Client: A tryptophan sits in a loop just beyond a helix, at a site that also takes in several strands. The target is a DUF3237 domain-containing protein from Pseudomonadota, and the binder is a nanobody, numbered sequentially along its chain.

Target: MTCPDNARPTLIKRLDIEVDIAPALTLGEVAEGTRMNYPITGGRFTLFCPSTEQINGTVMPGGYDYFLEMADATGRLDAVYSLMTDAGELINIRNQGWLTLTAEGQLQVKAGIWPVARKDYLCRCSPVLQAARGRLNWLNTAVLIGEVDYPSDSKVMIRCYALA

Starting nanobody: QVQLQESGGGLEQAGDSLRLSCAASGLTVSNYDMGWFRQAPGKEREFVAYIFSEDGITYYTNSVKGRFTISRDNAKNTVYLQMNSLKPEDTAVYYCAREDEDNKALFAGPSFYWGQGTQVTVSS

Predicted starting complex, target first:
């Protein structure tokens, strides 16, 4: 294997998703913490293809983020859902990640305030996508990482980059 | 029956000082994490100051650090918010909060017991 001494991984913008969610369906306490399933009800996405083409589409309703709040208040995202391109191509996505909060952020959420200020949370994810052979086949071997933001209690914004 | 009653609010000028009190009944304040939140017109309730029962460590939101001090008086079973160098943006209803010991997850819903609130108005 040859790796230049000064090589760092290159991140290339590949995917933006705006996900609409509904209030959680709380399962309750399990061995790992408290399970809360957030229904995914819609949204939009844009793919930034290696060909430089941009492909737009919708977030399909019916999936869930099977969110786990651990005993130390660490959040584990585990969203399973599908995307549909405007051309009718289906893409499956499983997006796992971590949400952490500052002490002030935790006190705000404890008071019923969410989203909290950007300075009071950090959320990063690693989505895995699956697409059929064809123009989207590159998704099947993309190594993605993403930044997650919460503009409201019903919308999640995810910006993803591929490892080149 | 547990109750939290805030008092000490009023109309102040910028630069003035004011002390809010939160008197508790049906509980011993030193046994609980206690805090102050505020809600300005048209805005969400926001964190102001907090004091932990176990070690007495305090936290403040950045906009009040150095100006506001949370404290408690165990003999009077009361939590205080000393507000110095008041600014017009401090205008809000101030709420005393007590932790809920029901071991409720943060995202499973709100977990503070609240007082009724006391109005603080700061004119320029």
């Amino acid at each position: 294997m040859t790796c230049p001494d000064n090589a760092r991984p290159t991140l290339i913008k590949r995917l933006d998703i705006e996900v609409d969610i509904a209030p959680a369906l709380t399962l309750g306490e399990v061995a790992e913490g408290t399970r809360m399933n957030y229904p995914i009800t819609g949204g939009r996405f844009t793919l930034f293809c290696p060909s430089t083409e941009q492909i737009n589409g919708t977030v399909m309703p019916g999936g869930y983020d099977y969110f786990l709040e651990m005993a130390d208040a660490t959040g584990r995202l585990d969203a399973v859902y599908s995307l549909m391109t405007d051309a009718g191509e289906l893409i499956n996505i499983r997006n796992q990640g971590w949400l952490t909060l500052t002490a002030e952020g935790q006190l705000q959420v404890k008071a019923g305030i969410w989203p909290v200020a950007r300075k009071d949370y950090l959320c990063r994810c690693s989505p895995v996508l699956q697409a059929a052979r064809g123009r989207l086949n590159w998704l099947n071997t993309a190594v993605l990482i993403g930044e997650v933001d919460y503009p409201s209690d019903s919308k999640v914004m995810i910006r993803c980059y591929a490892l080149a | 029956q547990v109750q939290l009653q805030e008092s000490g609010g009023g109309l102040e000028q910028a630069g003035d000082s004011l002390r809010l009190s939160c008197a508790a009944s049906g509980l011993t304040v030193s046994n609980y994490d206690m805090g102050w939140f505020r809600q300005a017109p048209g805005k969400e309730r926001e964190f102001v100051a907090y004091i932990f029962s176990e070690d007495g460590i305090t936290y403040y939101t950045n906009s009040v650090k150095g100006r506001f001090t949370i404290s408690r008086d165990n003999a009077k079973n009361t939590v205080y918010l000393q507000m110095n160098s008041l600014k017009p943006e401090d205008t809000a209803v101030y709420y005393c909060a007590r932790e809920d010991e029901d071991n409720k997850a943060l995202f499973a819903g709100p977990s503070f017991y609240w007082g009724q609130g006391t109005q603080v108005t700061v004119s320029s």

How do they meet?

Consultant: Every structure and binding effect here is inferred by computation, not observed. That tryptophan is the target's W114. The binder's CDR3 reaches toward it and the strands, while CDR2 and framework residues lie along the target helix from A103 to A111. Each round modifies the parent, meaning the best design so far.

Client: The first round pairs two substitutions in the binder's CDR3, F107T and F112R. What happens?

Consultant: Computed binding goes down sharply. In the parent, F107 nestles among the target's M36, F67, L99, L101, V109 and W114, with a backbone hydrogen bond to target E69. The binder's F112 rests against target K110 and A111. The variant cannot be placed reliably. Losing hydrophobic rings is a likely cause, but this round cannot divide the blame.

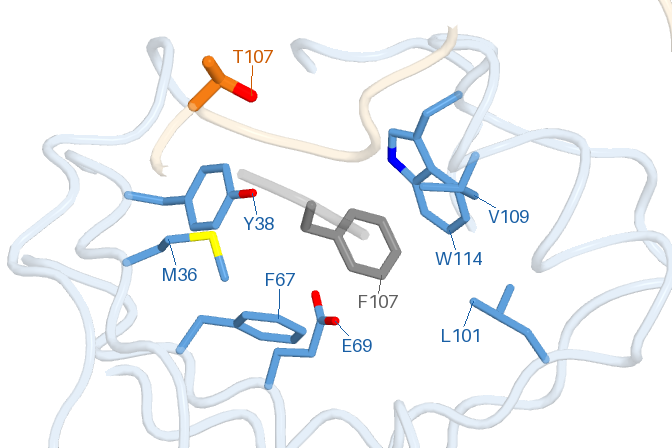
F107T overlaid on the parent's pose near target M36, F67, V109 and W114, with the old side chain gray, the new one orange and target residues blue. These views use one predicted model apiece and draw its polar contacts as dashes; some don't hold up in repeat predictions, and the text doesn't count them.

Client: What about S111G, also in CDR3?

Consultant: It is a better predicted binder and becomes the parent. Serine touches the target's K110 and shares a backbone-to-backbone hydrogen bond with it. Glycine keeps just that bond, and binder P110 loses contact with target G112. The contacts don't explain the gain, though glycine may let the loop adopt the bonding geometry with less strain.

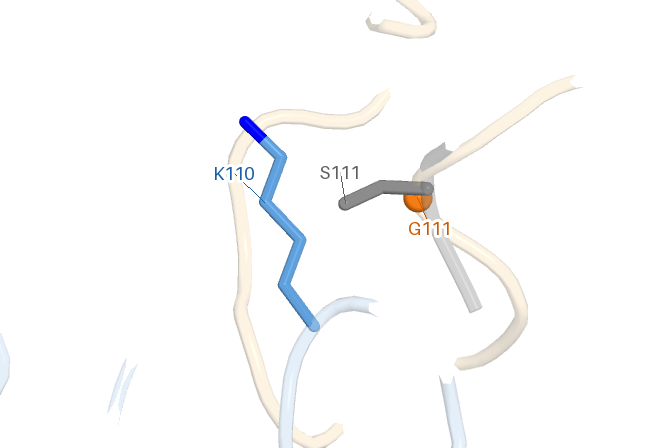
S111G beside target K110.

Client: And Y50D, in CDR2?

Consultant: Computed binding goes down a long way. The tyrosine lies against L107 on the target helix, whereas the aspartate variant has no dependable placement. A short, charged side chain is probably ill suited to covering a leucine.

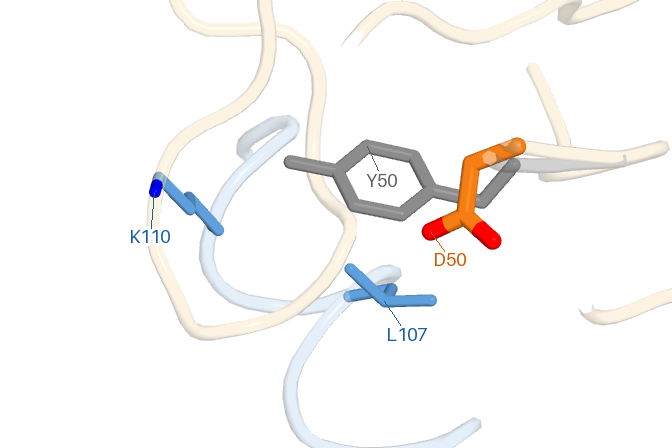
Y50D overlaid on the parent's pose, with target L107 and K110.

Client: How does A108V fare in CDR3?

Consultant: Computed binding is essentially unchanged, so the parent stays. Alanine only grazes the target's T26, T34 and M36, and valine makes firmer contact with M36. There seems to be room for a slightly larger hydrophobic group, but no reward for it.

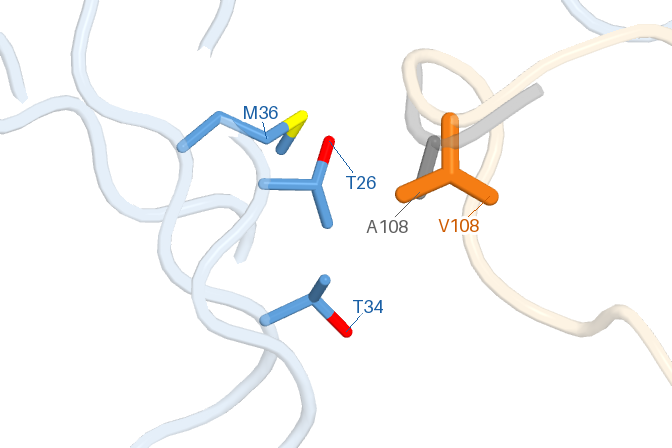
A108V near target T26, T34 and M36.

Client: What does F107M do?

Consultant: It makes a much poorer predicted binder. Phenylalanine occupies the hydrophobic pocket around the target's M36, F67 and W114, but with methionine the complex is too uncertain to read. Hydrophobicity alone appears insufficient, perhaps because a flexible chain cannot fill the space as a flat, rigid ring does.

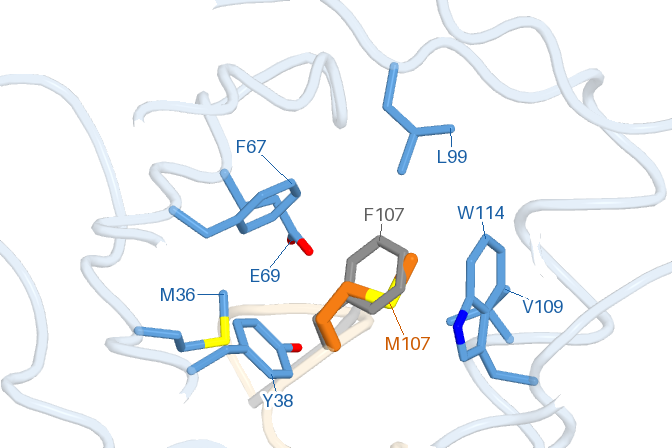
F107M with target M36, F67, L99, V109 and W114.

Client: And A105R, nearby in CDR3?

Consultant: Computed binding goes down. Alanine simply touches the target's T34. Arginine keeps that contact, hydrogen-bonds to T34, leans on target E69 and forms a salt bridge with target E29. The added contacts don't account for the drop. Possibly they fail to repay the cost of immobilizing a long side chain and stripping away its water.

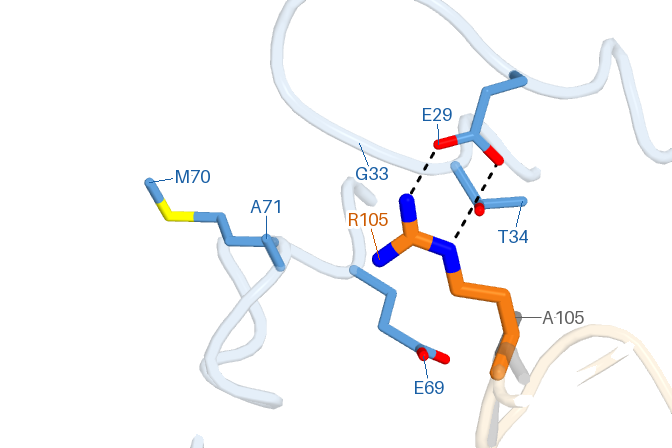
A105R among target E29, T34 and E69.

Client: What comes of F107G?

Consultant: A far poorer predicted binder. Glycine has no side chain to offer the target pocket that phenylalanine fills, and no credible arrangement emerges. It could in principle still make the backbone bond to target E69, so, as with methionine, the missing ring is the likely problem.

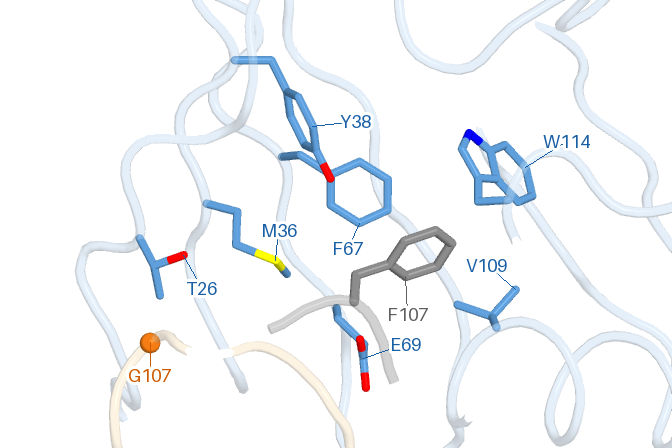
F107G overlaid on the parent's pose, with target M36, F67, E69 and W114.

Client: How about E99D, near the start of CDR3?

Consultant: Computed binding holds about level, and the parent keeps its glutamate. Both acids form a salt bridge with the target's K110. The lysine's long, flexible side chain can presumably adjust to a partner one carbon shorter.

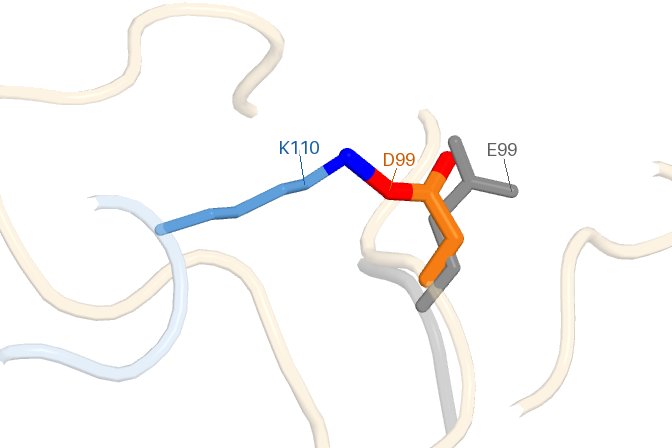
E99D with target K110.

Client: What is the result of Y50F?

Consultant: It is a poorer predicted binder. Phenylalanine still lies against the target's L107, but binder F47 loses its backbone hydrogen bond with target Q108, and binder Y59 loses contact with target E104. The ring seems to do part of the job, since aspartate fares much worse. The hydroxyl may help seat this face on the helix, although it has no evident target partner.

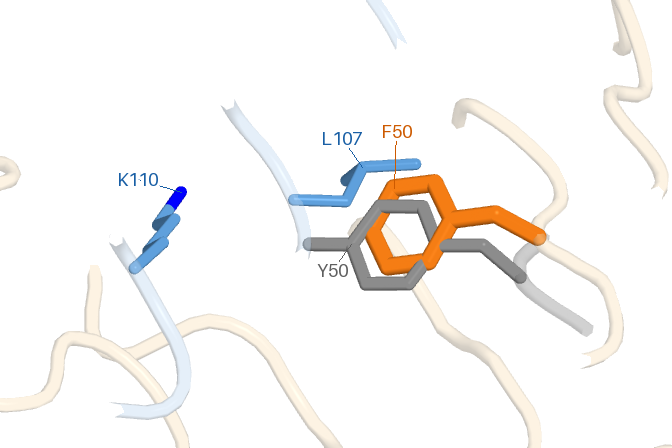
Y50F with target L107 and K110.

Client: And A108P?

Consultant: Computed binding goes down. Like alanine, proline only brushes the target's T26 and M36. Elsewhere, binder F107 loses contact with target L101, and binder Y59 with target E104. Since valine is tolerated, proline's constrained backbone is a likelier cause than its size, perhaps shifting the neighbouring phenylalanine in its pocket.

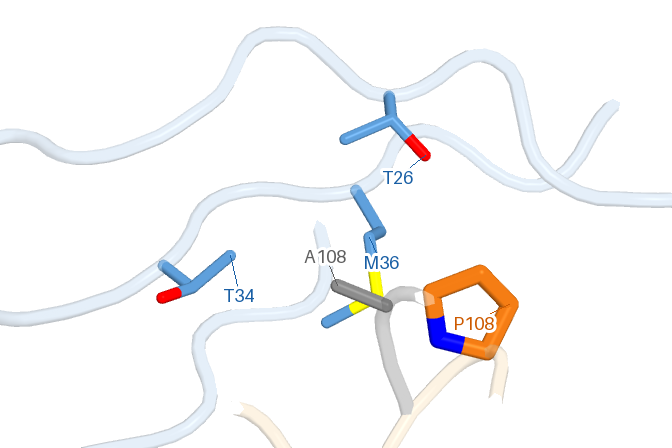
A108P near target T26, T34 and M36.

Client: What happens with E99Q?

Consultant: Computed binding goes down steeply. Glutamate's salt bridge with the target's K110 gives way to a glancing contact. Glutamine has nearly the same shape but is neutral, while the tolerated aspartate is shorter but still acidic. Together they suggest that charge matters more than length here.

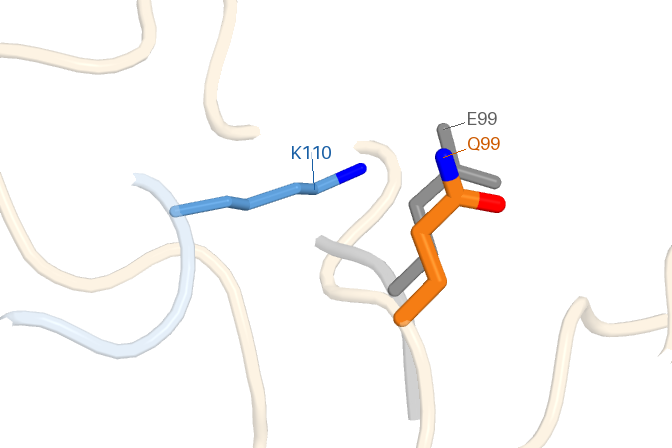
E99Q with target K110.

Client: And Y50K?

Consultant: That is a much poorer predicted binder. Tyrosine's contact with the target's L107 has no trustworthy counterpart, because the variant's placement is unresolved. Both charges fare badly at this position and phenylalanine loses less, which points to a preference for an uncharged aromatic group.

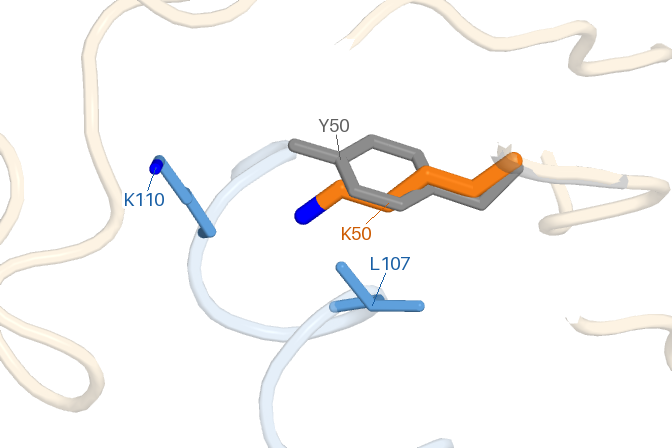
Y50K overlaid on the parent's pose, with target L107 and K110.

Client: What does F112N do in CDR3?

Consultant: Computed binding goes down by a wide margin. Phenylalanine covers the target's K110 and A111, and with asparagine no convincing complex forms. A ring probably suits the lysine's hydrocarbon stem and the alanine's methyl better than a small amide does. Unlike the paired round with arginine, this shows the position is sensitive on its own.

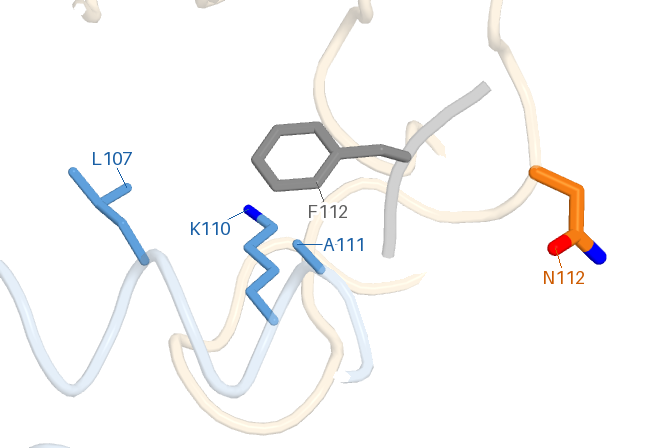
F112N overlaid on the parent's pose, with target L107, K110 and A111.

Client: How does Y59L turn out, in CDR2?

Consultant: Computed binding goes up, and this becomes the parent, carrying S111G with it. Tyrosine touches the target's A103 and E104, while leucine touches only A103. Binder F47 also loses its backbone hydrogen bond with target Q108. Those losses don't explain an improvement, though a compact aliphatic side chain may fit better against the small alanine.

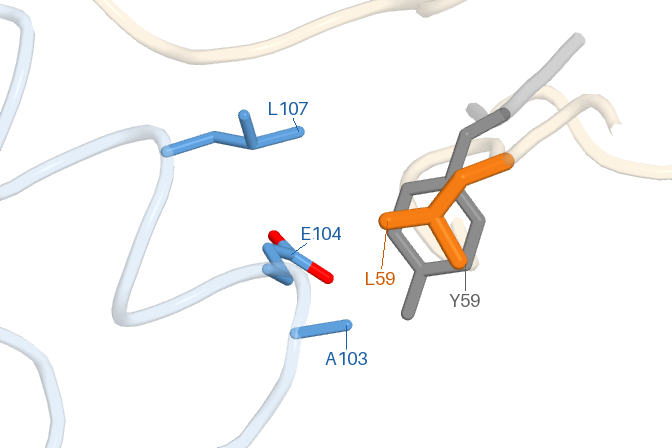
Y59L with target A103, E104 and L107.

Client: And the binder's G111E?

Consultant: It is a far poorer predicted binder. Glycine's backbone bond with the target's K110 disappears, glutamate finds no lasting partner, and the nanobody shifts. Binder F47 moves from target E104 and L107 to I113, and binder F37 leaves target A111. Binder Y50 now meets A111 and binder F52 meets L107, apparently without making up the loss.

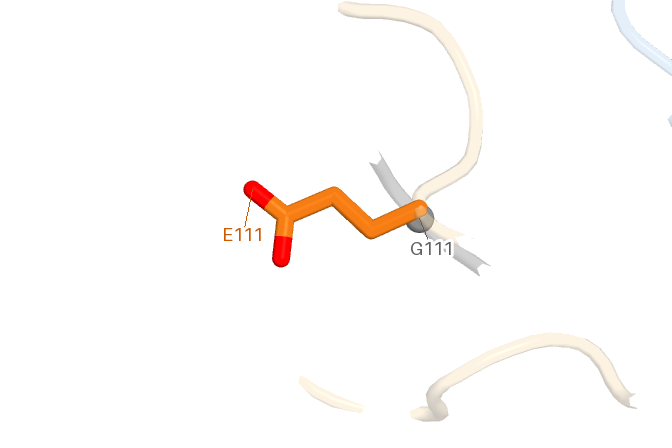
G111E, with the parent overlaid on the variant's pose and no target residue near enough to draw.

Client: What about G111D?

Consultant: Computed binding again goes down heavily. The backbone bond with target K110 is lost, and aspartate makes no stable contact. Binder P110 regains target G112, but binder F47 comes away from target E104 and Q108, and binder T61 loses its hydrogen bond to E104. An acid helps with that lysine from position 99, yet here it seems to disrupt a close backbone approach.

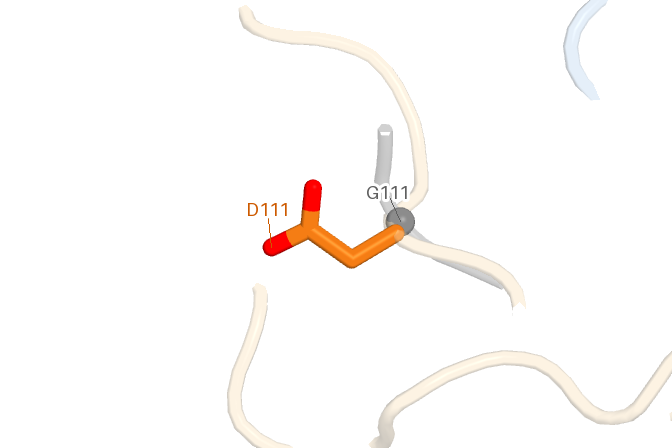
G111D, with the parent overlaid on the variant's pose and no target residue near enough to draw.

Client: And G111P?

Consultant: The result is a much poorer predicted binder. Proline only skims the target's K110, and a new contact between binder A108 and target M36 does not compensate. Proline has no amide hydrogen and restricts the backbone, either of which could cost the hydrogen bond. Serine and glycine keep that bond, while all the heavy losers at this position lack it.

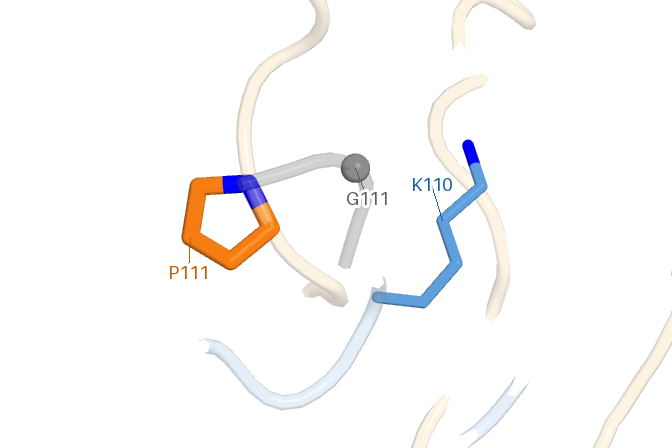
G111P beside target K110.

Client: What happens with F52Y in CDR2 together with N103S in CDR3?

Consultant: Computed binding goes up, and both substitutions enter the parent. Phenylalanine has no persistent target contact, whereas tyrosine lightly touches the target's A103 and L107. Serine, like asparagine, just grazes target K110. Binder F47 recovers its backbone bond with target Q108, and binder A105 gains contact with target E69. The pair may settle the surrounding interface, but neither can be credited separately.

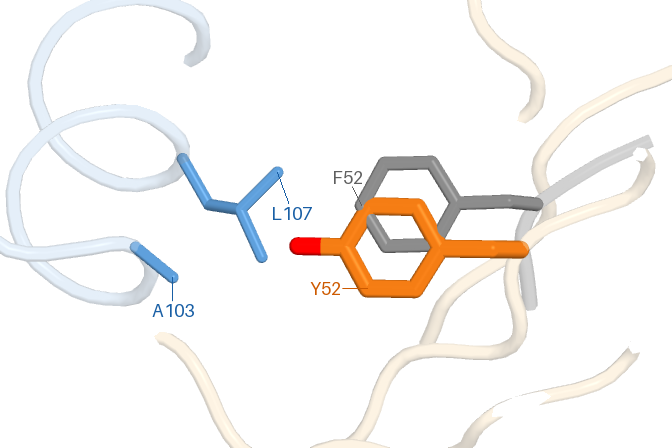
F52Y near target A103 and L107.

Client: Which design is best overall?

Consultant: The one combining F52Y, Y59L, N103S and S111G. It is a far better predicted binder than the start, with a confidently modelled interface in which L59 touches both A103 and E104 of the target.

Final nanobody: QVQLQESGGGLEQAGDSLRLSCAASGLTVSNYDMGWFRQAPGKEREFVAYIYSEDGITLYTNSVKGRFTISRDNAKNTVYLQMNSLKPEDTAVYYCAREDEDSKALFAGPGFYWGQGTQVTVSS

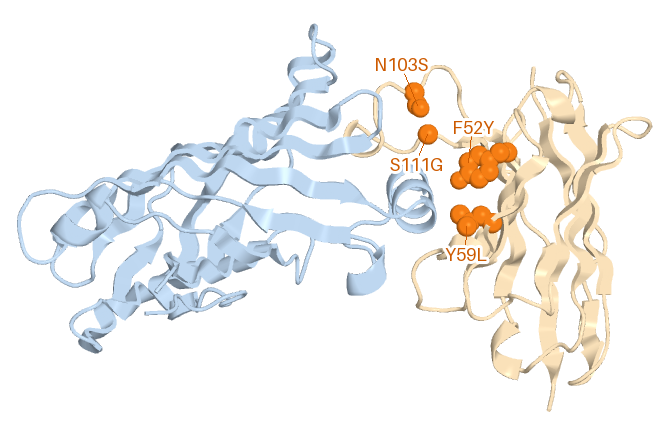
The final complex, with the target pale blue, the binder pale orange and side chains that differ from the start as orange spheres.

Client: So what does this target want from a binder?

Consultant: The predictions favor phenylalanine at binder position 107, filling the pocket of target M36, F67, L99, L101, V109 and W114, while the backbone of binder L106 and F107 bonds to target E69. Around the target's K110, they favor an acid at binder position 99, glycine at 111 for the backbone bond, and phenylalanine at 112.

Along the helix, they favor the binder's Y50 against target L107 and its L59 against target A103, with Y52 and S103 supported only as a pair. The binder's framework residues F37, F47, T61 and W114 also meet the helix, though their preferences are untested.

On the binder, the predictions argue against giving up the rings at 107 and 112, putting a charge at 50 or removing its hydroxyl, and neutralizing 99. They also disfavor acids or proline at 111, proline at 108 and arginine at 105, where extra contacts come with lower computed binding.